This page follows binder designs against a mannose-6-phosphate isomerase-like protein of the cupin superfamily, from Actinomycetes.

Target: MNTPFLVRGANRERLTLDNRPAGIGASSAGQFVIRADGTATFDRHHHTTWEAWFIAAGFGAVAVGEHTFDVQPGDLVFTPPGVDHDITAVRGGAELRIFWITGETPDGTPPGHLHRDPVDAARHLVPAVPAPIEGAGDVR

Starting nanobody, numbered sequentially along the chain: QVQLQESGGGLVQPGGSLRLSCAASGSIDLFDDLGWYRQPPGKQREWVATISRDGETDYADSVKGRFAISRDNAKNTVYLQMNDLKPEDTAVYYCNAKEDGVKSWGQGTQVTVSS

Folding the sequences together gives this model.
Amino acid sequence: MNTPFLVRGANRERLTLDNRPAGIGASSAGQFVIRADGTATFDRHHHTTWEAWFIAAGFGAVAVGEHTFDVQPGDLVFTPPGVDHDITAVRGGAELRIFWITGETPDGTPPGHLHRDPVDAARHLVPAVPAPIEGAGDVR
Amino acid sequence: QVQLQESGGGLVQPGGSLRLSCAASGSIDLFDDLGWYRQPPGKQREWVATISRDGETDYADSVKGRFAISRDNAKNTVYLQMNDLKPEDTAVYYCNAKEDGVKSWGQGTQVTVSS
């Protein structure tokens, strides 16, 4: 049975493989927030599915592969399969609010988060952990 | 957005024990991973321990056998039991949670091991 489905992202609800309506070709969807004060940061990764980010509020910078984009509300950012993506800055405010949606694998299994940095792959050191910053911490 | 708050740090003698707590403002069932990191004086933040959604744990070699991570989903709290503390364990300890590619961090709690 195909029942319409509402995701209340503010309640940390999300679309998942387990709850999605039949015929929806996305493996997940929801929202997240990246914070300028470093209390919510992005974990740079890639996966075998495409992903789209909709910038719902705030300003910042994102990285897709070797490209960097300044972003603003209303922007869509698409990440092709296998391409690293990251959020590298929050600008002019406290947060960058993003809705995401990801495609599904050909066999319907969940994609994993994969890392190209050997340190991240080893899981013992997190290079994206905010280091003490030289007076720019209020803009990150 | 879930907020994390650490507590339980302090001054302790070598060989002593402390238990750190990390209270989350929402359900921790949703996190992919929960963990503890630390930043020793003058050093980069380093990984200490992780506990997965299904309860599997992993530890840095320097703390294995002395530290134990655990979680209480009903209280939305993660713990780090630290035994046989050494001066090199002196650091600010941070709670960390990962959900959907986003890492949430607490403000940190100071642990000082000194005679």

All structures and all changes in binding described here are computational predictions, and none has been confirmed by measurement.

## Design 1: E56S

This substitution replaces Glu56 in CDR2 with serine, trading a charged side chain for a small polar one. In the starting pose, Glu56 has no lasting contact with the target.

Modeling suggests that, upon E56S, the binder retains its affinity for the target. Ser56 finds no steady partner either, and the pose moves somewhat. With no contact to lose, a neutral result is unsurprising. The starting nanobody remains the working design.

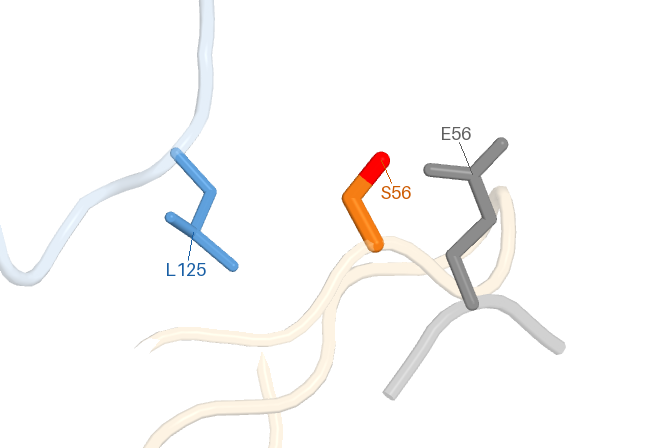
Close-up of E56S, with the old side chain in gray, the new one in orange and the target's Leu125 in blue. Here and below, any dashes link polar atoms that lie close in one sampled model; some don't hold up in repeat predictions, and the text doesn't count them.

## Design 2: G26F, G101H, K103I, S104P

One substitution falls in CDR1 and three in CDR3. Gly26 sits at the edge of the interface, just reaching the target's Arg12. Gly101 shares a backbone-to-backbone hydrogen bond with the target's Asp43. Lys103 pairs backbone to backbone with Thr41, forms a salt bridge with Asp43 and touches Val126. Ser104 makes only slight contact with Thr39 and Ala40.

So here's the deal with this four-substitution variant: it is predicted to bind the target far worse. The model finds no placement reliable enough to read new contacts from, so the contacts can't explain the drop or assign it to any one substitution. The working design stays unchanged.

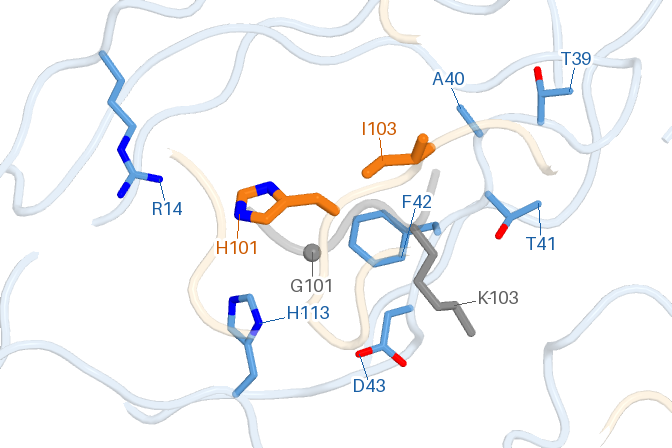
Close-up of K103I and G101H, laid onto the earlier design's pose, with the target's Arg14, Thr39, Ala40, Thr41, Phe42, Asp43 and His113.

## Design 3: D58V

Here a nonpolar valine replaces the charged Asp58 in CDR2. Asp58 has no steady contact with the target in the working pose.

Introduce D58V and what you get is, by prediction, no real shift in binding. Val58 does settle against the target's Leu125, a sensible nonpolar pairing, but the pose shifts as well. Arg53 also moves away from the target's Arg14, whose like charge it had been near. Why these changes add up to no gain isn't clear from the contacts. The substitution isn't carried forward.

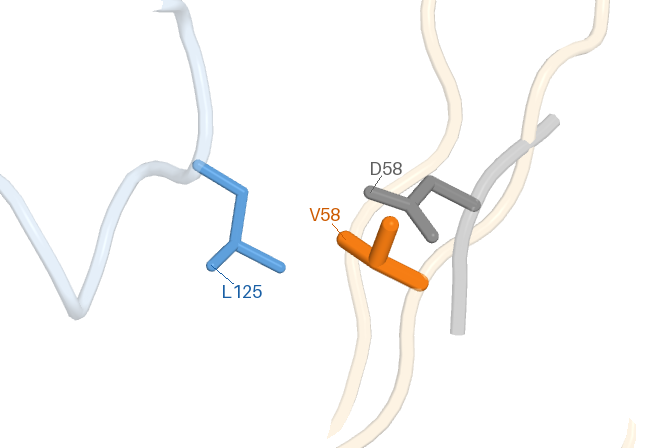
Close-up of D58V beside the target's Leu125.

## Design 4: G26D, L30W, D33N, K103F

Three substitutions fall in CDR1 and one in CDR3. Gly26 grazes the target's Arg12, and Leu30 rests against the same arginine. Asp33 has no steady contact. Lys103 still has its backbone pairing with Thr41, its salt bridge with Asp43 and its contact with Val126.

In this model, the four substitutions together appear to leave the binder better at binding the target. Asp26 forms a salt bridge with Arg12, while Trp30 spreads over Arg12, Pro132, Ile133 and Glu134. Asn33 touches His124 and Leu125, and its side chain hydrogen-bonds to Leu125's backbone. Phe103 gives up the salt bridge but keeps the Thr41 pairing and lies against Asp43 and His124.

The pose also shifts, bringing Asp29 against Pro132 and Asp32 against Pro127. The new charge pair and larger aromatic surface probably help, but the individual contributions can't be separated. All four substitutions enter the working design.

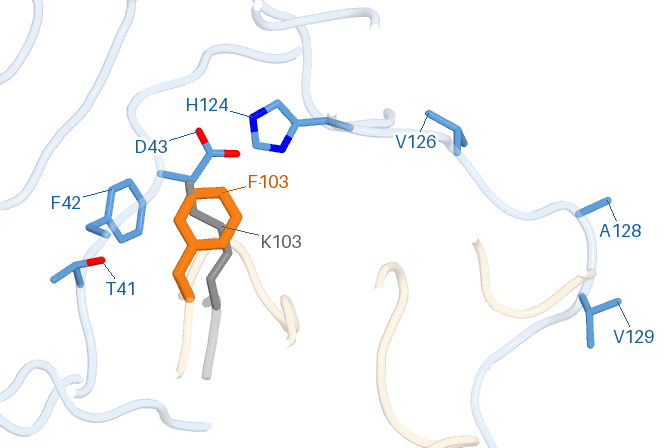
Close-up of K103F with the target's Thr41, Phe42, Asp43, His124, Val126, Ala128 and Val129.

## Design 5: R53D

This substitution reverses the charge at position 53 in CDR2. In the new working pose, Arg53 lies along the target's Pro127, Val129, Pro130 and Ala131, and its side chain hydrogen-bonds to Val129's backbone.

Modeling suggests that, upon R53D, the binder loses affinity for the target. Asp53 keeps no steady contact, and in CDR1 Asp29 and Trp30 both come away from Pro132. The likely reason is size: aspartate is much shorter than arginine and can't cover the same stretch. Arg53 stays.

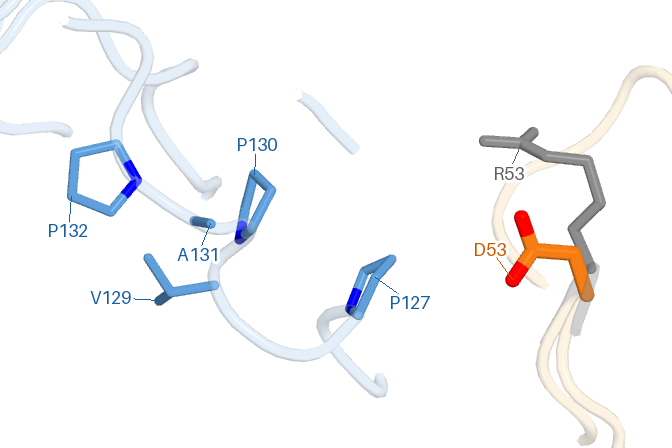
Close-up of R53D with the target's Pro127, Val129, Pro130, Ala131 and Pro132.

## Design 6: E56S

The first substitution returns, now in the improved background. Glu56 makes only marginal contact with the target's Leu125 here.

So here's the deal with the E56S variant: it is predicted to bind the target about the same. Ser56 touches Leu125 just as lightly, although nearby Asn33 loses its own contact with that leucine. As before, Glu56 seems to have had little to lose. The working design keeps Glu56.

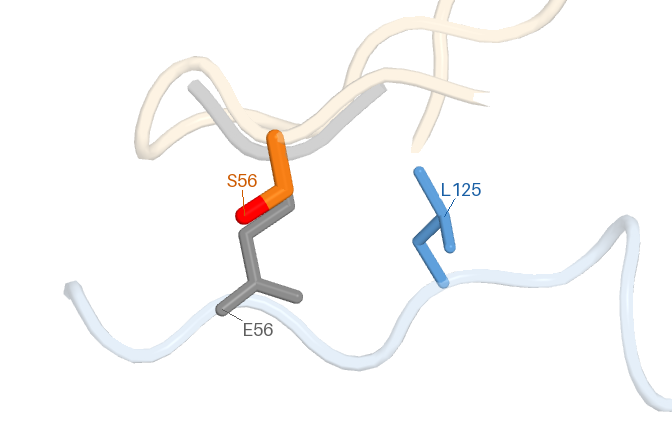
Close-up of E56S beside the target's Leu125, in the improved background.

## Design 7: G101R

A long, positively charged side chain replaces the glycine in CDR3. Gly101 contributes its backbone hydrogen bond with the target's Asp43 and has no side chain to offer.

Introduce G101R and what you get is a predicted improvement in binding. Arg101 keeps the backbone bond, forms a salt bridge with the target's Glu51 and lies against Phe32, Phe42 and Trp100. Next door, Glu99 gains contact with Arg12, while Asp100 loses its contact with Trp100. The new charge pair, set among aromatic residues, is the likely source of the gain. G101R joins the working design.

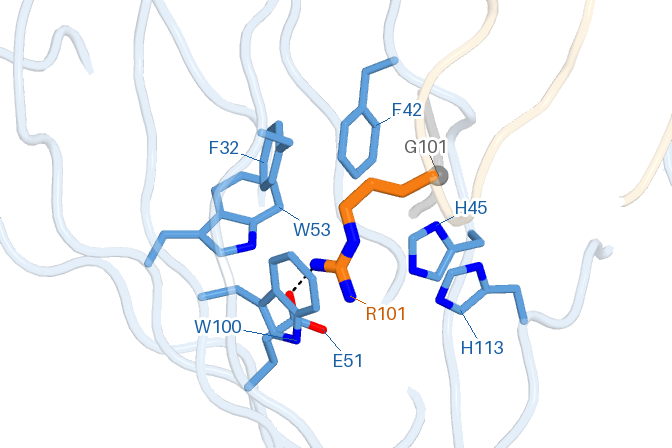
Close-up of G101R with the target's Phe32, Phe42, His45, Glu51, Trp53, Trp100 and His113.

## Design 8: D26M, D32L, N33W, D54W

Four polar or charged residues in CDR1 and CDR2 become larger, mostly nonpolar ones. Asp26 holds its salt bridge with the target's Arg12, and Asp32 touches Pro127. Asn33 contacts His124 and Leu125 and hydrogen-bonds to Leu125's backbone. Asp54 touches Pro127 and Val129, with a side-chain hydrogen bond to Ala128's backbone.

In this model, the combination appears to leave the binder far worse at binding the target. Met26 still touches Arg12 but can't pair with its charge. Trp33 keeps only His124, while Leu32 and Trp54 end up against the target's Arg140. The pose shifts, and Asp29 loses Pro132. Lost polar and charged pairings probably contribute, though no single substitution can be blamed. None is kept.

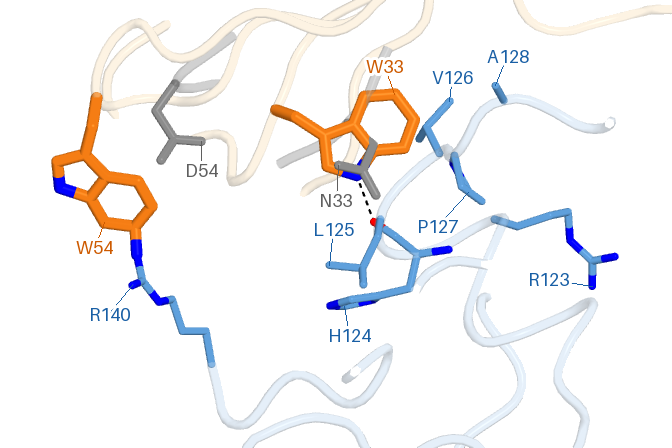
Close-up of N33W and D54W with the target's Arg123, His124, Leu125, Val126, Pro127, Ala128 and Arg140.

## Design 9: D58V

This substitution is tried again in the current background. Asp58 makes only slight contact with the target's Ala122 and Leu125.

Modeling suggests that, upon D58V, the binder gains affinity for the target. Val58 rests firmly against Leu125, a better match for a nonpolar side chain than for a charged one. Asp54 also gains contact with Ala128 and a hydrogen bond to Val129's backbone, while Trp47 loses Ala122 and Thr50 loses its contact with Arg123's side chain. The same swap was neutral in the starting pose, so its value seems to depend on the surroundings. Val58 enters the working design.

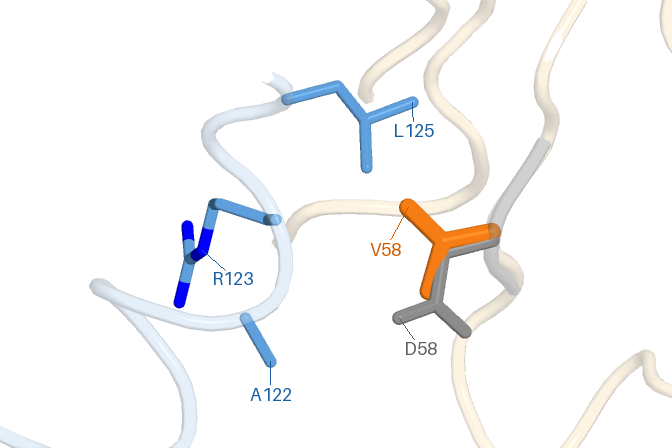
Close-up of D58V with the target's Ala122, Arg123 and Leu125.

## Design 10: D26G, W30L, V58N, F103K

Three of these substitutions restore starting residues, while V58N introduces a new one. Asp26 pairs with the target's Arg12. Trp30 covers Arg12, Pro132 and Glu134, and Val58 sits on Leu125. Phe103 has its backbone pairing with Thr41 and rests against Asp43.

So here's the deal with this variant: it is predicted to bind the target far worse. Gly26 has no steady contact, and Leu30 loses Glu134. Asn58 keeps Leu125 and adds a hydrogen bond to Ala122's backbone. Lys103 retains the Thr41 and Asp43 contacts but sits near the like-charged Arg123. Losing one charge pair and gaining a repulsion may both hurt, but the four effects remain entangled. The working design is unchanged.

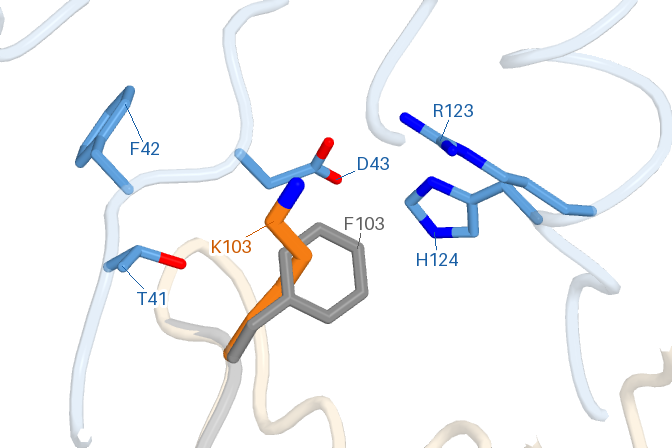
Close-up of F103K with the target's Thr41, Phe42, Asp43, Arg123 and His124.

## Design 11: E56S

Serine is tested at position 56 once more. This time Glu56 has a firm contact with the target's Leu125.

Introduce E56S and what you get is a predicted decline in binding. Ser56 makes only marginal contact with Leu125, and Asp32, Arg53 and Asp54 all lose contact with Pro127. The shorter side chain probably gives up contact that the earlier poses never had. Glu56 stays.

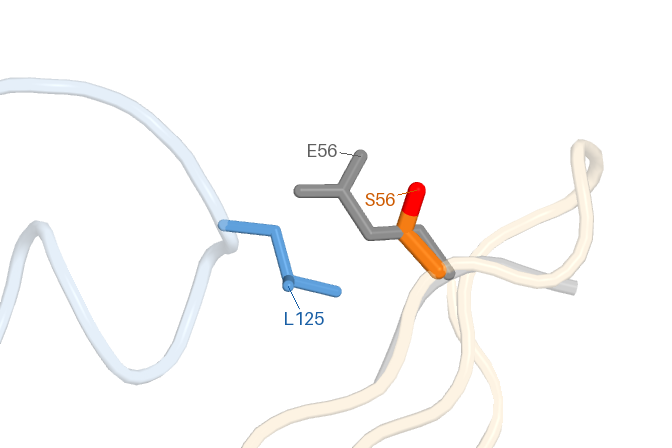
Close-up of E56S beside the target's Leu125, in the background containing Val58.

## Design 12: W30E, F31I, R53V, R101F

These substitutions span all three CDRs. Trp30 covers the target's Arg12, Pro132 and Glu134, and Phe31 only grazes Arg12. Arg53 runs along Pro127, Val129, Pro130 and Ala131, with its hydrogen bond to Val129's backbone. Arg101 has its salt bridge with Glu51, its aromatic neighbors and its backbone bond with Asp43.

In this model, the set appears to leave the binder far worse at binding the target. Glu30 and Ile31 make no steady contact, and Val53 keeps only Pro127. Phe101 holds the backbone bond and touches Phe32, Phe42, His45, Trp100 and His113, but it can't form a salt bridge with Glu51. Lost contact and lost charge pairing both fit the result, whose shares can't be divided. None of the four is adopted.

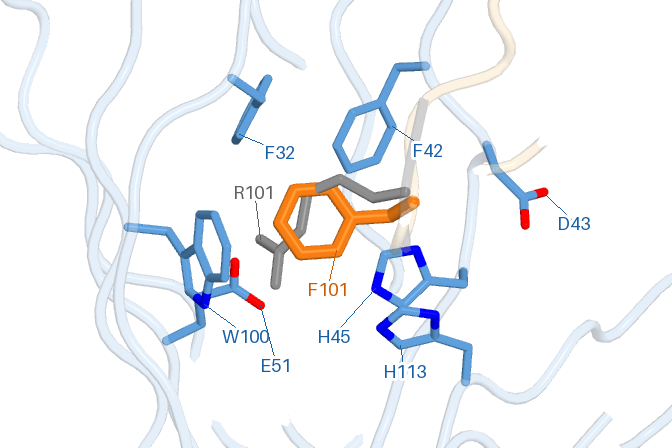
Close-up of R101F with the target's Phe32, Phe42, Asp43, His45, Glu51, Trp100 and His113.

## Design 13: D100W

A bulky aromatic side chain replaces Asp100 in CDR3. Asp100 forms a salt bridge with the target's Arg14.

Modeling suggests that, upon D100W, the binder loses affinity for the target. Trp100 of the binder touches more of the target, reaching Arg14, Ser28, His113 and the target's own Trp100. That wider contact evidently doesn't make up for the lost charge pair, the most likely cause. Asp100 stays.

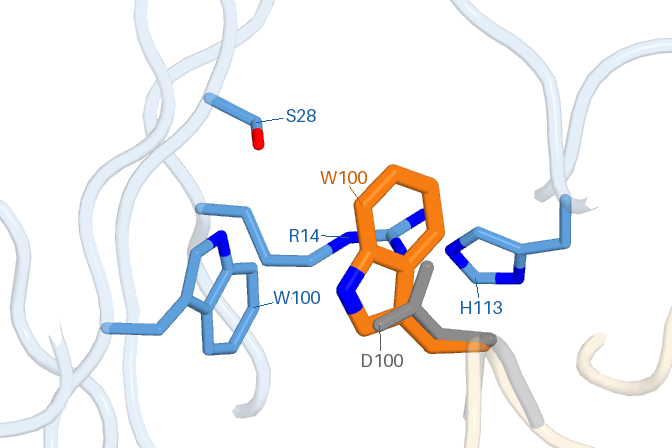
Close-up of D100W with the target's Arg14, Ser28, Trp100 and His113.

## Design 14: R101L

This single substitution puts an uncharged, nonpolar side chain in place of Arg101, which pairs with the target's Glu51 and lies against Phe32, Phe42 and Trp100.

So here's the deal with the R101L variant: it is predicted to bind the target far worse. Leu101 keeps the backbone bond with Asp43 and touches Phe32, Phe42, His45 and His113. What it can't replace is the positive charge facing Glu51, which probably matters most here. The working design keeps Arg101.

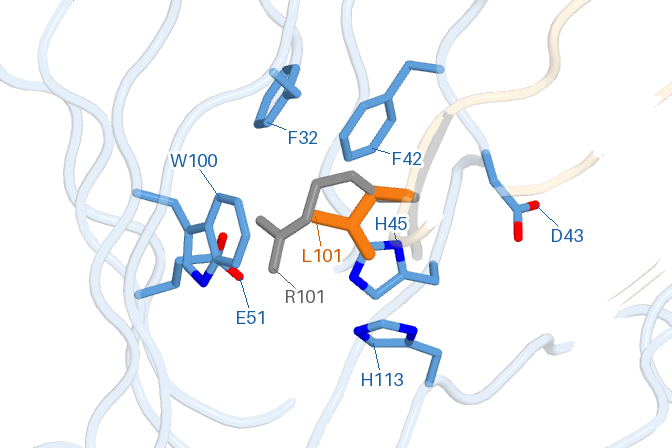
Close-up of R101L with the target's Phe32, Phe42, Asp43, His45, Glu51, Trp100 and His113.

## Design 15: D32Q

Glutamine replaces Asp32 in CDR1, removing its charge. Asp32 rests against the target's Pro127.

Introduce D32Q and what you get is no predicted shift in binding. Gln32 keeps Pro127 and adds a side-chain hydrogen bond to Leu125's backbone. Asp32 has no salt bridge to lose, which may be why removing its charge costs little, though the extra bond brings no visible gain. Asp32 remains.

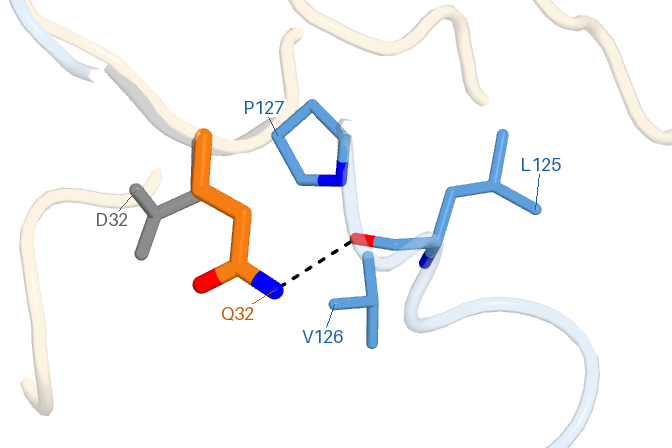
Close-up of D32Q with the target's Leu125, Val126 and Pro127.

## The best design

The best design is the one reached with D58V in Design 9. It carries G26D, L30W, D33N, D58V, G101R and K103F, and is predicted to bind far better than the starting nanobody.

Final nanobody: QVQLQESGGGLVQPGGSLRLSCAASDSIDWFDNLGWYRQPPGKQREWVATISRDGETVYADSVKGRFAISRDNAKNTVYLQMNDLKPEDTAVYYCNAKEDRVFSWGQGTQVTVSS

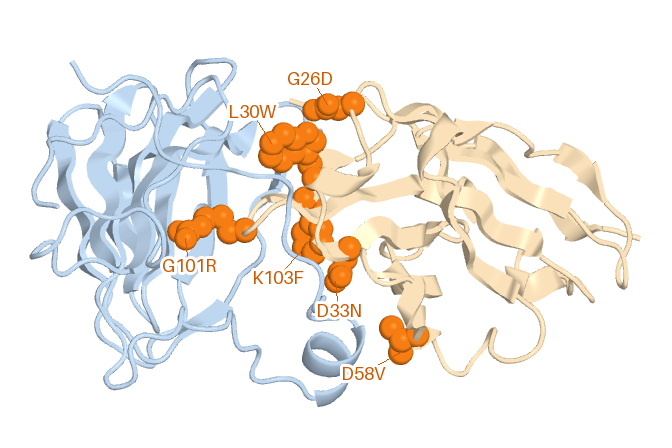
The whole final complex, with the target in pale blue, the binder in pale orange and the side chains that differ from the start as orange spheres.

## What this target wants from a binder

The predictions favor a CDR3 that matches the target's charges. The clearest case is position 101, where arginine pairs with Glu51 among aromatic residues. Glycine is predicted to be weaker there and leucine much weaker, despite leucine's nonpolar contacts. Position 100 favors an acid facing Arg14, and extra aromatic contact doesn't compensate for losing it. Lys98 and Glu99 also pair with Asp43 and Arg12, though neither was varied.

In CDR2, position 53 favors a long side chain that can cover the stretch from Pro127 to Ala131 and hydrogen-bond to Val129's backbone, so short replacements are best avoided. Position 58 suits a small nonpolar residue against Leu125, at least once the improved pose is in place. Glu56 matters only when it, too, rests firmly on Leu125.

The CDR1 lessons are less certain, because most of those substitutions came in groups. The predictions are consistent with an acid at 26 facing Arg12, a broad aromatic at 30 and asparagine at 33 bonding to Leu125's backbone. Position 32 tolerates either aspartate or glutamine. Phenylalanine at 103 belongs to the better designs, but its own share is unknown.

Overall, the predictions caution against trading a charge pair for greasy surface, and against assuming that a substitution will behave the same way once the pose around it has changed.